The binder covers a patch of an archaeal DUF3227 domain-containing protein formed by helical stretches and nearby loops.

Target sequence: MRTQISTLFHETVNDCFRNALDGMGPTVRDVIYDLLAKKGIEHPEISSRFDDVVAILMDSLGASARVLIYRTMTLLCQEYQVRADFSYQDSLRDRMVLLRDRVVADHLYPKRVQRNDPVLSTPTTQLAENPPAILSSGK

Starting minibinder, 84 residues: SIEYDKKEVKKAFDDFLKKYPLEDKKAKKLYLLFSETMVENAEILEAFIMVFVKPGDKSGSILGFFFAAAMKEVYKLVKFVPNN

Here is the predicted structure of the unmutated complex.
């Protein structure tokens, strides 16, 4: 169970990262993936090597990288139906860890899996039902 | 969401680069790529405004600093509108 949840989390992060890049267009996407590949990071490794991904992109793009990471985190929170309550000053890497830990601890499933399997379609935390905040203390 | 005139925003990004030339060829290439991406994608432009216009851009990168300065001029050309 937890191994499946962790595997789904990594796949969902990789998907959200790709979706964030696709929203920036194919030229930006190709440049970013090429940059990561030149540093030895392939597409399926993005989630498991997220700290390295952030460091590489910050080194190359500066705070512009935070646009991509912020959008990835926003899409990820949407997929897990949790509140995206983080600011640009937060450590987005620490927020990724906190989200992962919450997903595992609370047995959360991404919306794409819930839509395809009614047994997994459980009421998730909502803002009105004791919502989890993926917040701030990650610094 | 945001509304803006694409030509007006494009010119603002181009004029900023003319006024403050980037010597680093890689930074210049990325600036031009991302500015064009922002002009063509309202959601991306809005995200850059949110990232750079607020105080606290602490990247230390030349490109990050450059975008922070450019976005202070560009966001003035953008109208924020309610989402449907």
């Amino acid at each position: 169970m937890r191994t499946q949840i962790s595997t789904l989390f990594h796949e969902t992060v990789n998907d959200c990262f790709r979706n964030a890049l696709d929203g920036m267009g194919p030229t930006v996407r190709d440049v970013i993936y090429d940059l990561l590949a030149k540093k030895g990071i392939e597409h399926p490794e993005i989630s498991s090597r997220f700290d390295d991904v952030v460091a590489i992109l910050m080194d190359s793009l500066g705070a512009s990288a935070r646009v991509l990471i912020y959008r990835t985190m926003t899409l990820l929170c949407q997929e897990y139906q949790v509140r995206a309550d983080f600011s640009y000053q937060d450590s987005l890497r620490d927020r990724m860890v906190l989200l992962r830990d919450r997903v595992v601890a609370d047995h959360l499933y991404p919306k794409r899996v819930q839509r395809n399997d009614p047994v997994l379609s459980t009421p998730t935390t909502q803002l009105a039902e004791n919502p989890p905040a993926i917040l701030s203390s990650g610094k | 969401s945001i509304e803006y005139d694409k030509k007006e925003v494009k010119k603002a990004f181009d004029d900023f680069l003319k006024k403050y030339p980037l010597e680093d060829k890689k930074a210049k290439k990325l600036y031009l790529l991302f500015s064009e991406t922002m002009v063509e994608n309202a959601e991306i432009l809005e995200a850059f405004i949110m990232v750079f216009v607020k105080p606290g851009d602490k990247s230390g990168s030349i490109l990050g600093f450059f975008f922070a300065a450019a976005m202070k001029e560009v966001y003035k050309l953008v109208k924020f509108v309610p989402n449907n």

Every structure and effect on binding here is a computed estimate, presumably sensible but never measured. Each candidate makes one substitution in the template, the best binder so far.

Problem: Binder G64, in helix 4, only grazes target L61. What does G64D do?

Solution: The modelled interface improves, and this candidate becomes the template. D64 rests against target G62 and A63 and hydrogen bonds to the A63 backbone, probably anchoring the binder where a target loop enters a helix. Binder F34 gains target S64, while binder L63 loses target L61.

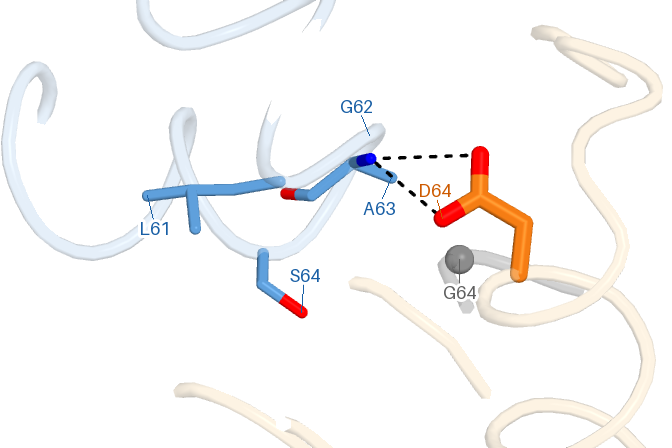
G64D, with the old residue gray, the new one orange, and target L61, G62, A63 and S64 blue. The close-ups each come from a single predicted structure, whose polar contacts are dashed; only those that persist from model to model count as bonds in the text.

Problem: Binder M50, in helix 3, lies against target Y88. How does M50K fare?

Solution: The modelled interface deteriorates. Lysine still meets Y88, but its charged tip may suit that spot less than nonpolar methionine does.

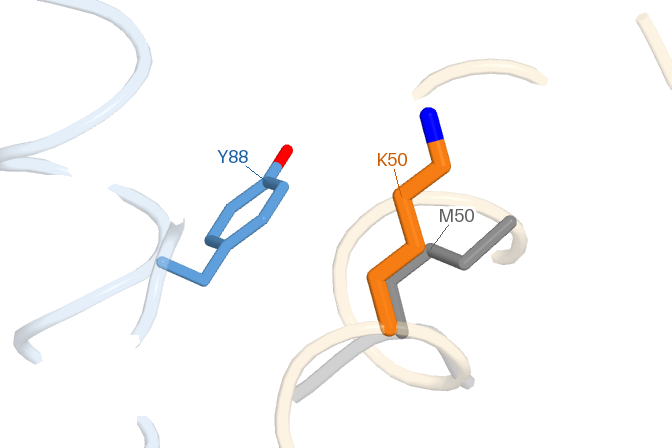
M50K beside target Y88.

Problem: Binder T37, in helix 2, touches target M24. What follows from T37F?

Solution: The modelled interface deteriorates sharply. The binder cannot be placed reliably, perhaps because the ring needs more room than threonine leaves.

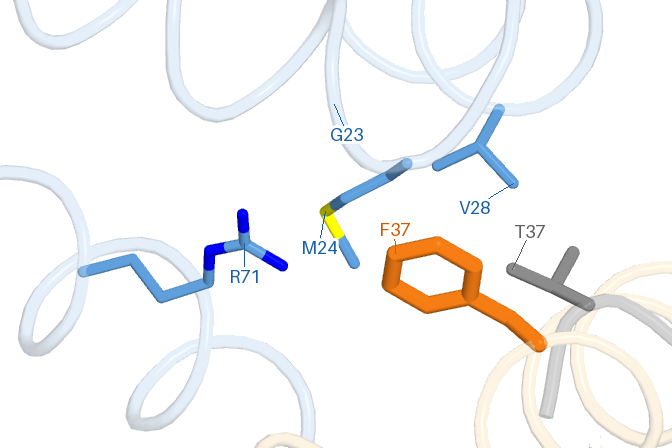
T37F with target G23, M24, V28 and R71.

Problem: Binder F52, in helix 3, covers target A63 and S64. What happens with F52S?

Solution: A large deterioration of the modelled interface follows, leaving the binding arrangement uncertain. Small, polar serine presumably cannot replace the ring's broad surface.

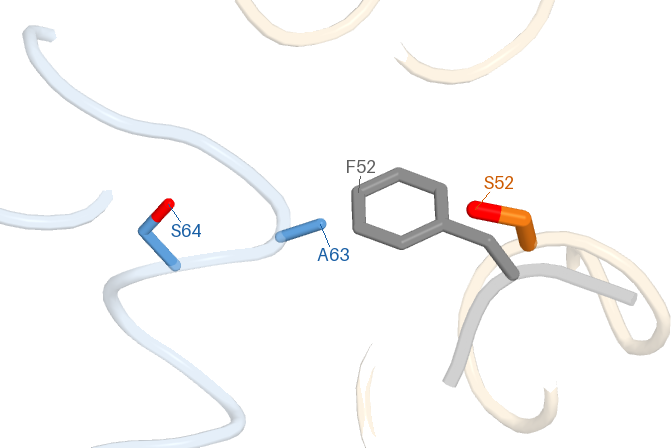
F52S near target A63 and S64.

Problem: F52I puts a branched, nonpolar side chain in place of that ring on target A63 and S64. How does it compare with the template?

Solution: The modelled interface deteriorates greatly. I52 makes no lasting target contact, although binder L63 regains target L61. Hydrophobicity alone seems insufficient without the ring's shape and reach.

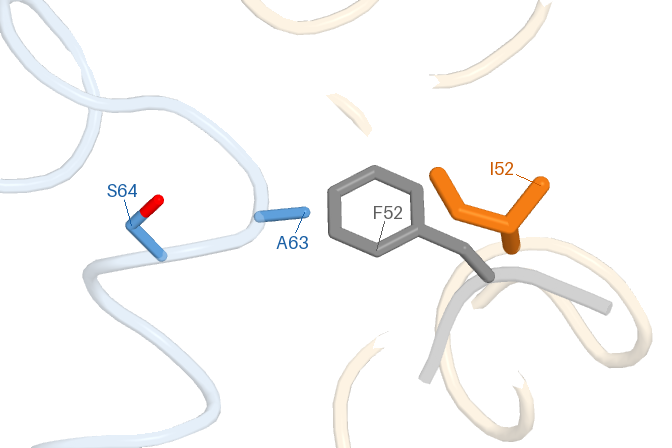
F52I with target A63 and S64.

Problem: Binder L30, in helix 2, leans on target L61. What is the effect of L30E?

Solution: The modelled interface deteriorates severely. No dependable pose emerges, plausibly because burying a charge against leucine is costly.

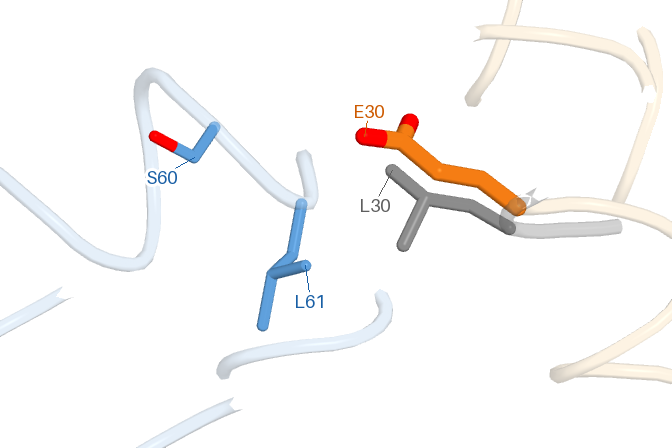
L30E, overlaid on the earlier design's pose, near target S60 and L61.

Problem: Binder G56, in a loop, has no persistent target contact. What does G56D change?

Solution: The modelled interface holds about level, and the template keeps glycine. Aspartate finds no steady partner either and probably stays in water.

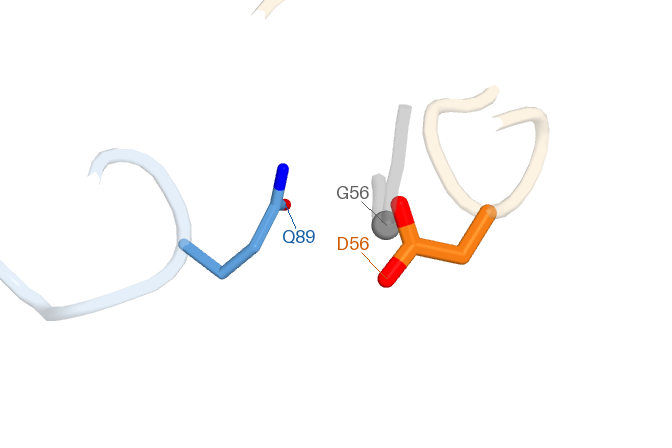
G56D with target Q89.

Problem: Binder F67, in helix 4, just brushes target S64. How does F67M turn out?

Solution: The modelled interface improves, so M67 joins the template. It too only brushes S64, which leaves the gain unexplained locally. Binder N41 now hydrogen bonds to the backbone of target G23, suggesting an indirect adjustment of fit.

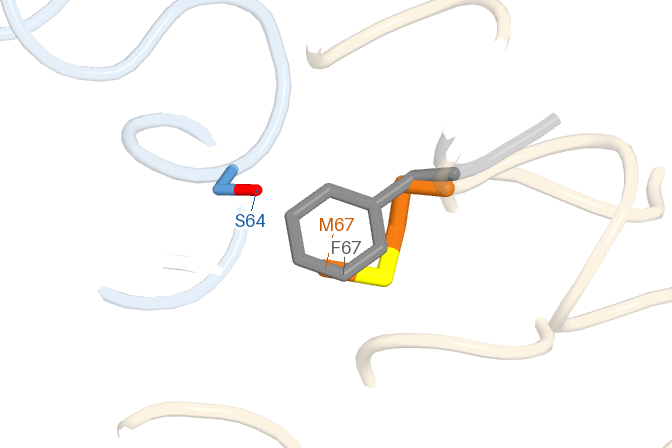
F67M beside target S64.

Problem: Binder F48, in helix 3, presses against target S64 and V67. What comes of F48I?

Solution: The modelled interface deteriorates drastically. The binder's placement becomes doubtful, likely because shorter, branched isoleucine cannot fill the ring's space.

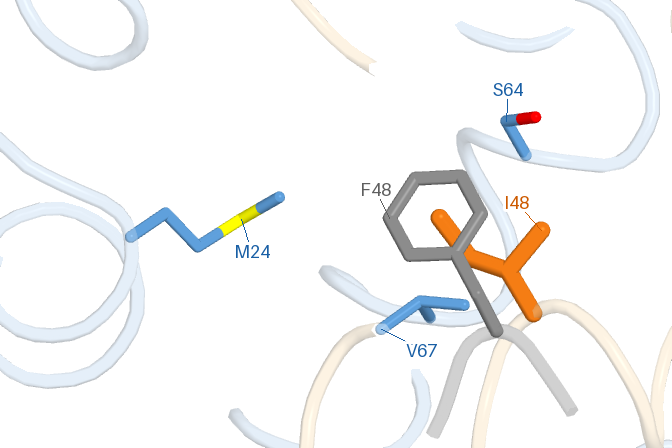
F48I among target M24, S64 and V67.

Problem: Binder D64 touches target G62 and A63 and bonds to the latter's backbone. What does reverting it, D64G, do in this template?

Solution: The modelled interface deteriorates. Glycine merely skims target L61 and G62, and binder N41 loses its hydrogen bond. New contacts, including a bond from binder D57 to the target A63 backbone, apparently fail to compensate.

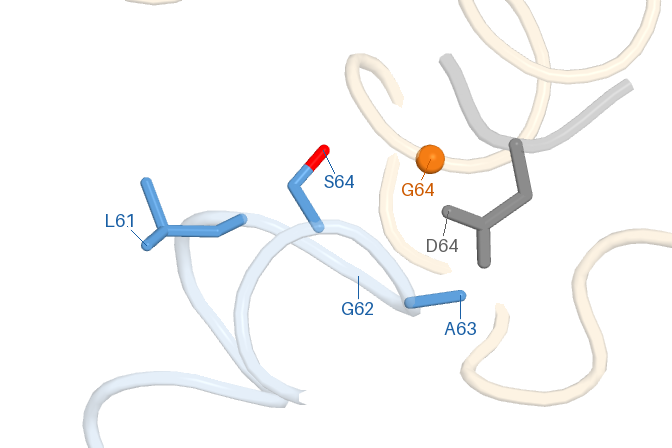
D64G with target L61, G62, A63 and S64.

Problem: Binder V51, in helix 3, sits among target A63, R66, V67 and Y88. Where does V51A lead?

Solution: It leads to a deterioration of the modelled interface. Alanine keeps only Y88, and binder A47 loses target V67. The missing methyl groups probably leave a gap.

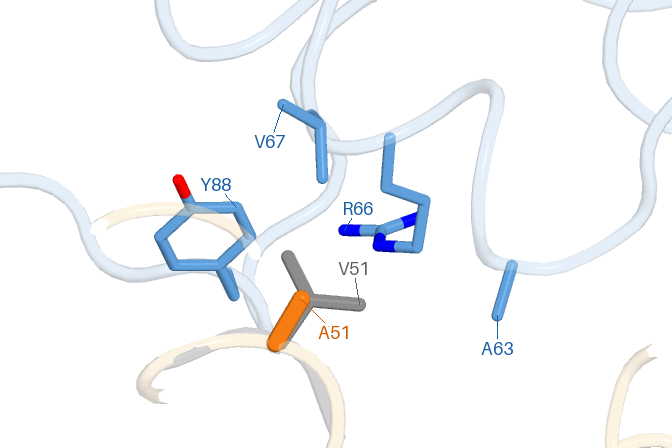
V51A with target A63, R66, V67 and Y88.

Problem: Binder D64 lies on target G62 and A63, with its bond to the backbone. What about D64I?

Solution: Here the modelled interface deteriorates steeply, with no trustworthy placement. Isoleucine's side chain cannot accept the hydrogen bond, and its branching may crowd the target backbone.

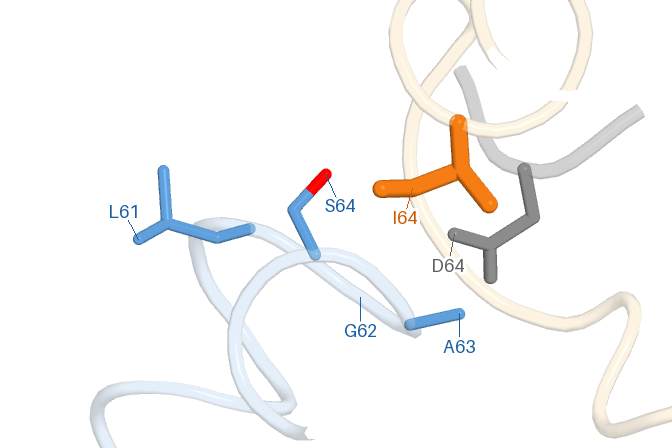
D64I near target L61, G62, A63 and S64.

Problem: Binder N83, in the loop at the chain's end, has no stable target contact. Does N83K matter?

Solution: The modelled interface is essentially unchanged, and the template stays. Lysine gains no steady contact, presumably being too distant.

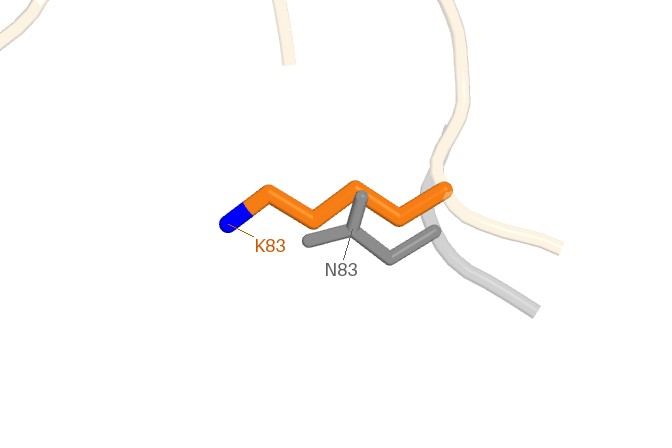
N83K, with no target residue close enough to draw.

Problem: F52R swaps the binder ring on target A63 and S64 for a long, charged side chain. What results?

Solution: The modelled interface deteriorates heavily. The complex has no reliable arrangement, perhaps because flexible arginine trades snug packing for an unpaired charge.

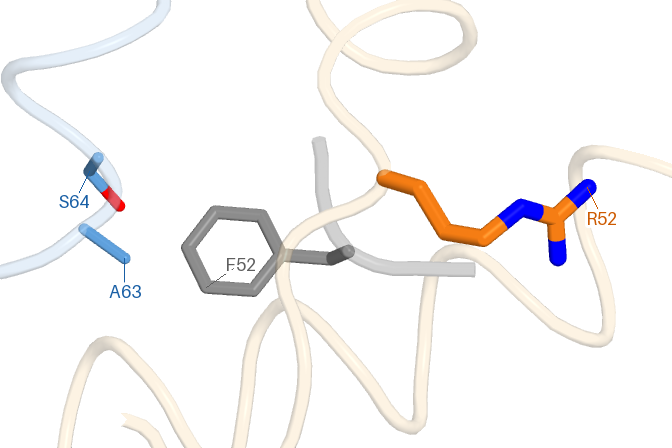
F52R beside target A63 and S64.

Problem: Binder A47, in helix 3, contacts target V67. How does A47Q do?

Solution: The modelled interface improves, and Q47 enters the template. Glutamine lies along target R71 and Y88 and hydrogen bonds to R71, so its reach and polar tip probably both help. Binder L33 gains target V31, while binder F34 loses target V28 and binder T37 loses its bond to the target M24 backbone.

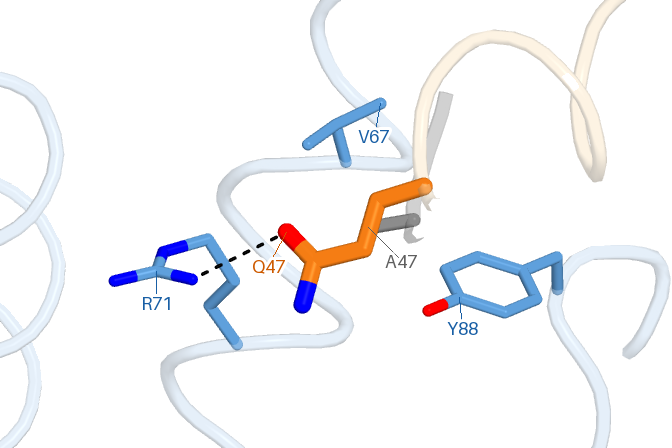
A47Q with target V67, R71 and Y88.

Problem: Binder Q47 bonds to target R71 and touches target Y88. What happens with the similarly sized, nonpolar substitution Q47L?

Solution: The modelled interface deteriorates. Leucine meets target V67, R71 and Y88 but cannot make the hydrogen bond, a likely cause. Among other shifts, binder F34 and T37 recover their lost contacts, while binder L33 loses target V28 and V31, and binder I44 loses target R71.

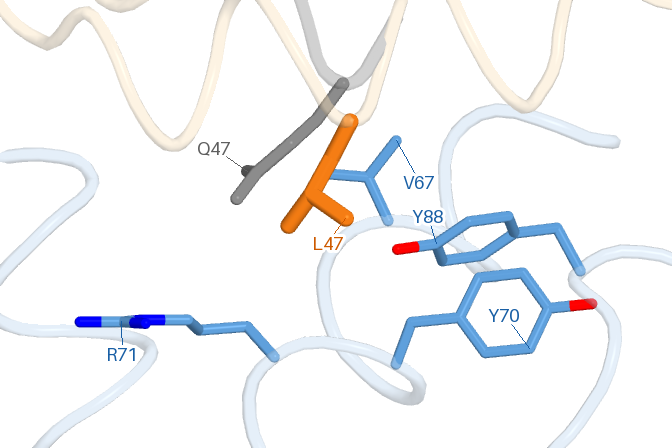
Q47L among target V67, Y70, R71 and Y88.

Problem: Binder F52 still covers target A63 and S64. What does the neutral, polar substitution F52Q bring?

Solution: With glutamine, the modelled interface deteriorates. Q52 scarcely reaches target A63, and binder D64 no longer nestles against that residue. Binder Q47 and K54 pick up target V67 and Q89, respectively, which seemingly cannot offset losing the ring.

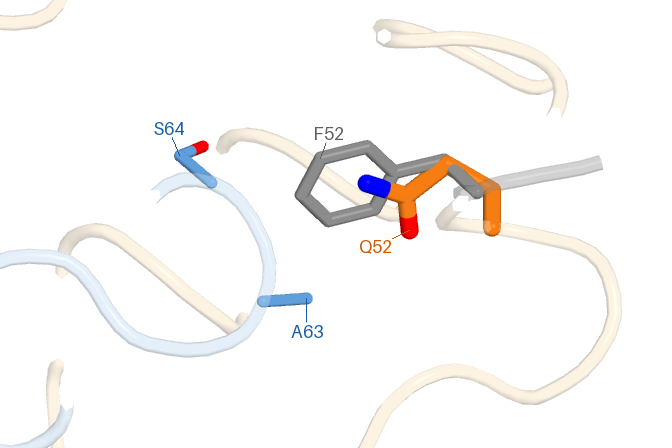
F52Q near target A63 and S64.

The best design overall carries G64D, F67M and A47Q. Its modelled interface improves greatly on the start and is predicted with confidence.

Final sequence: SIEYDKKEVKKAFDDFLKKYPLEDKKAKKLYLLFSETMVENAEILEQFIMVFVKPGDKSGSILDFFMAAAMKEVYKLVKFVPNN

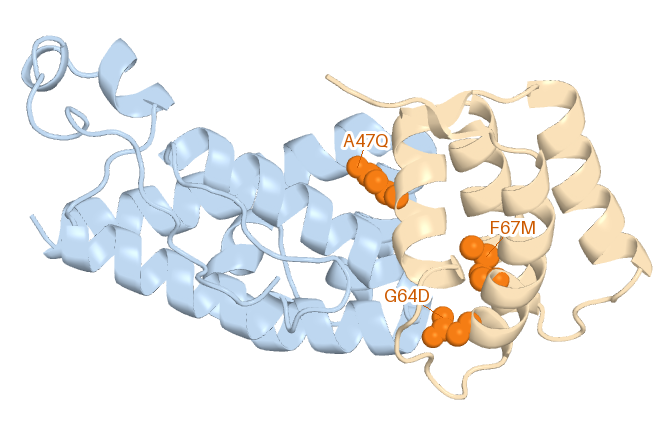
The final complex, with the target pale blue, the binder pale orange, and the side chains from A47Q, G64D and F67M as orange spheres.

For this target, the predictions favor a closely fitted nonpolar core with polar anchors. On binder helix 3, they favor phenylalanine at 48, against target M24, S64 and V67, and at 52, over target A63 and S64. Valine at 51 and methionine at 50 extend the packing to target Y88. On helix 2, they favor nonpolar L30 against target L61 and compact T37 against target M24. Binder L33, F34 and I44 add packing, and binder E43 forms a salt bridge with target R71, though these positions go untested.

The favored anchors are binder D64, bonding to the target A63 backbone, and binder Q47, bonding to target R71. Methionine is preferred to phenylalanine at binder 67, possibly indirectly, while the charges tried at loop positions 56 and 83 make little predicted difference. The predictions argue against replacing the rings at binder 48 and 52, shrinking 51, putting a bulky ring at 37, adding charge at 30 or 50, or removing the hydrogen bonding groups at 47 and 64.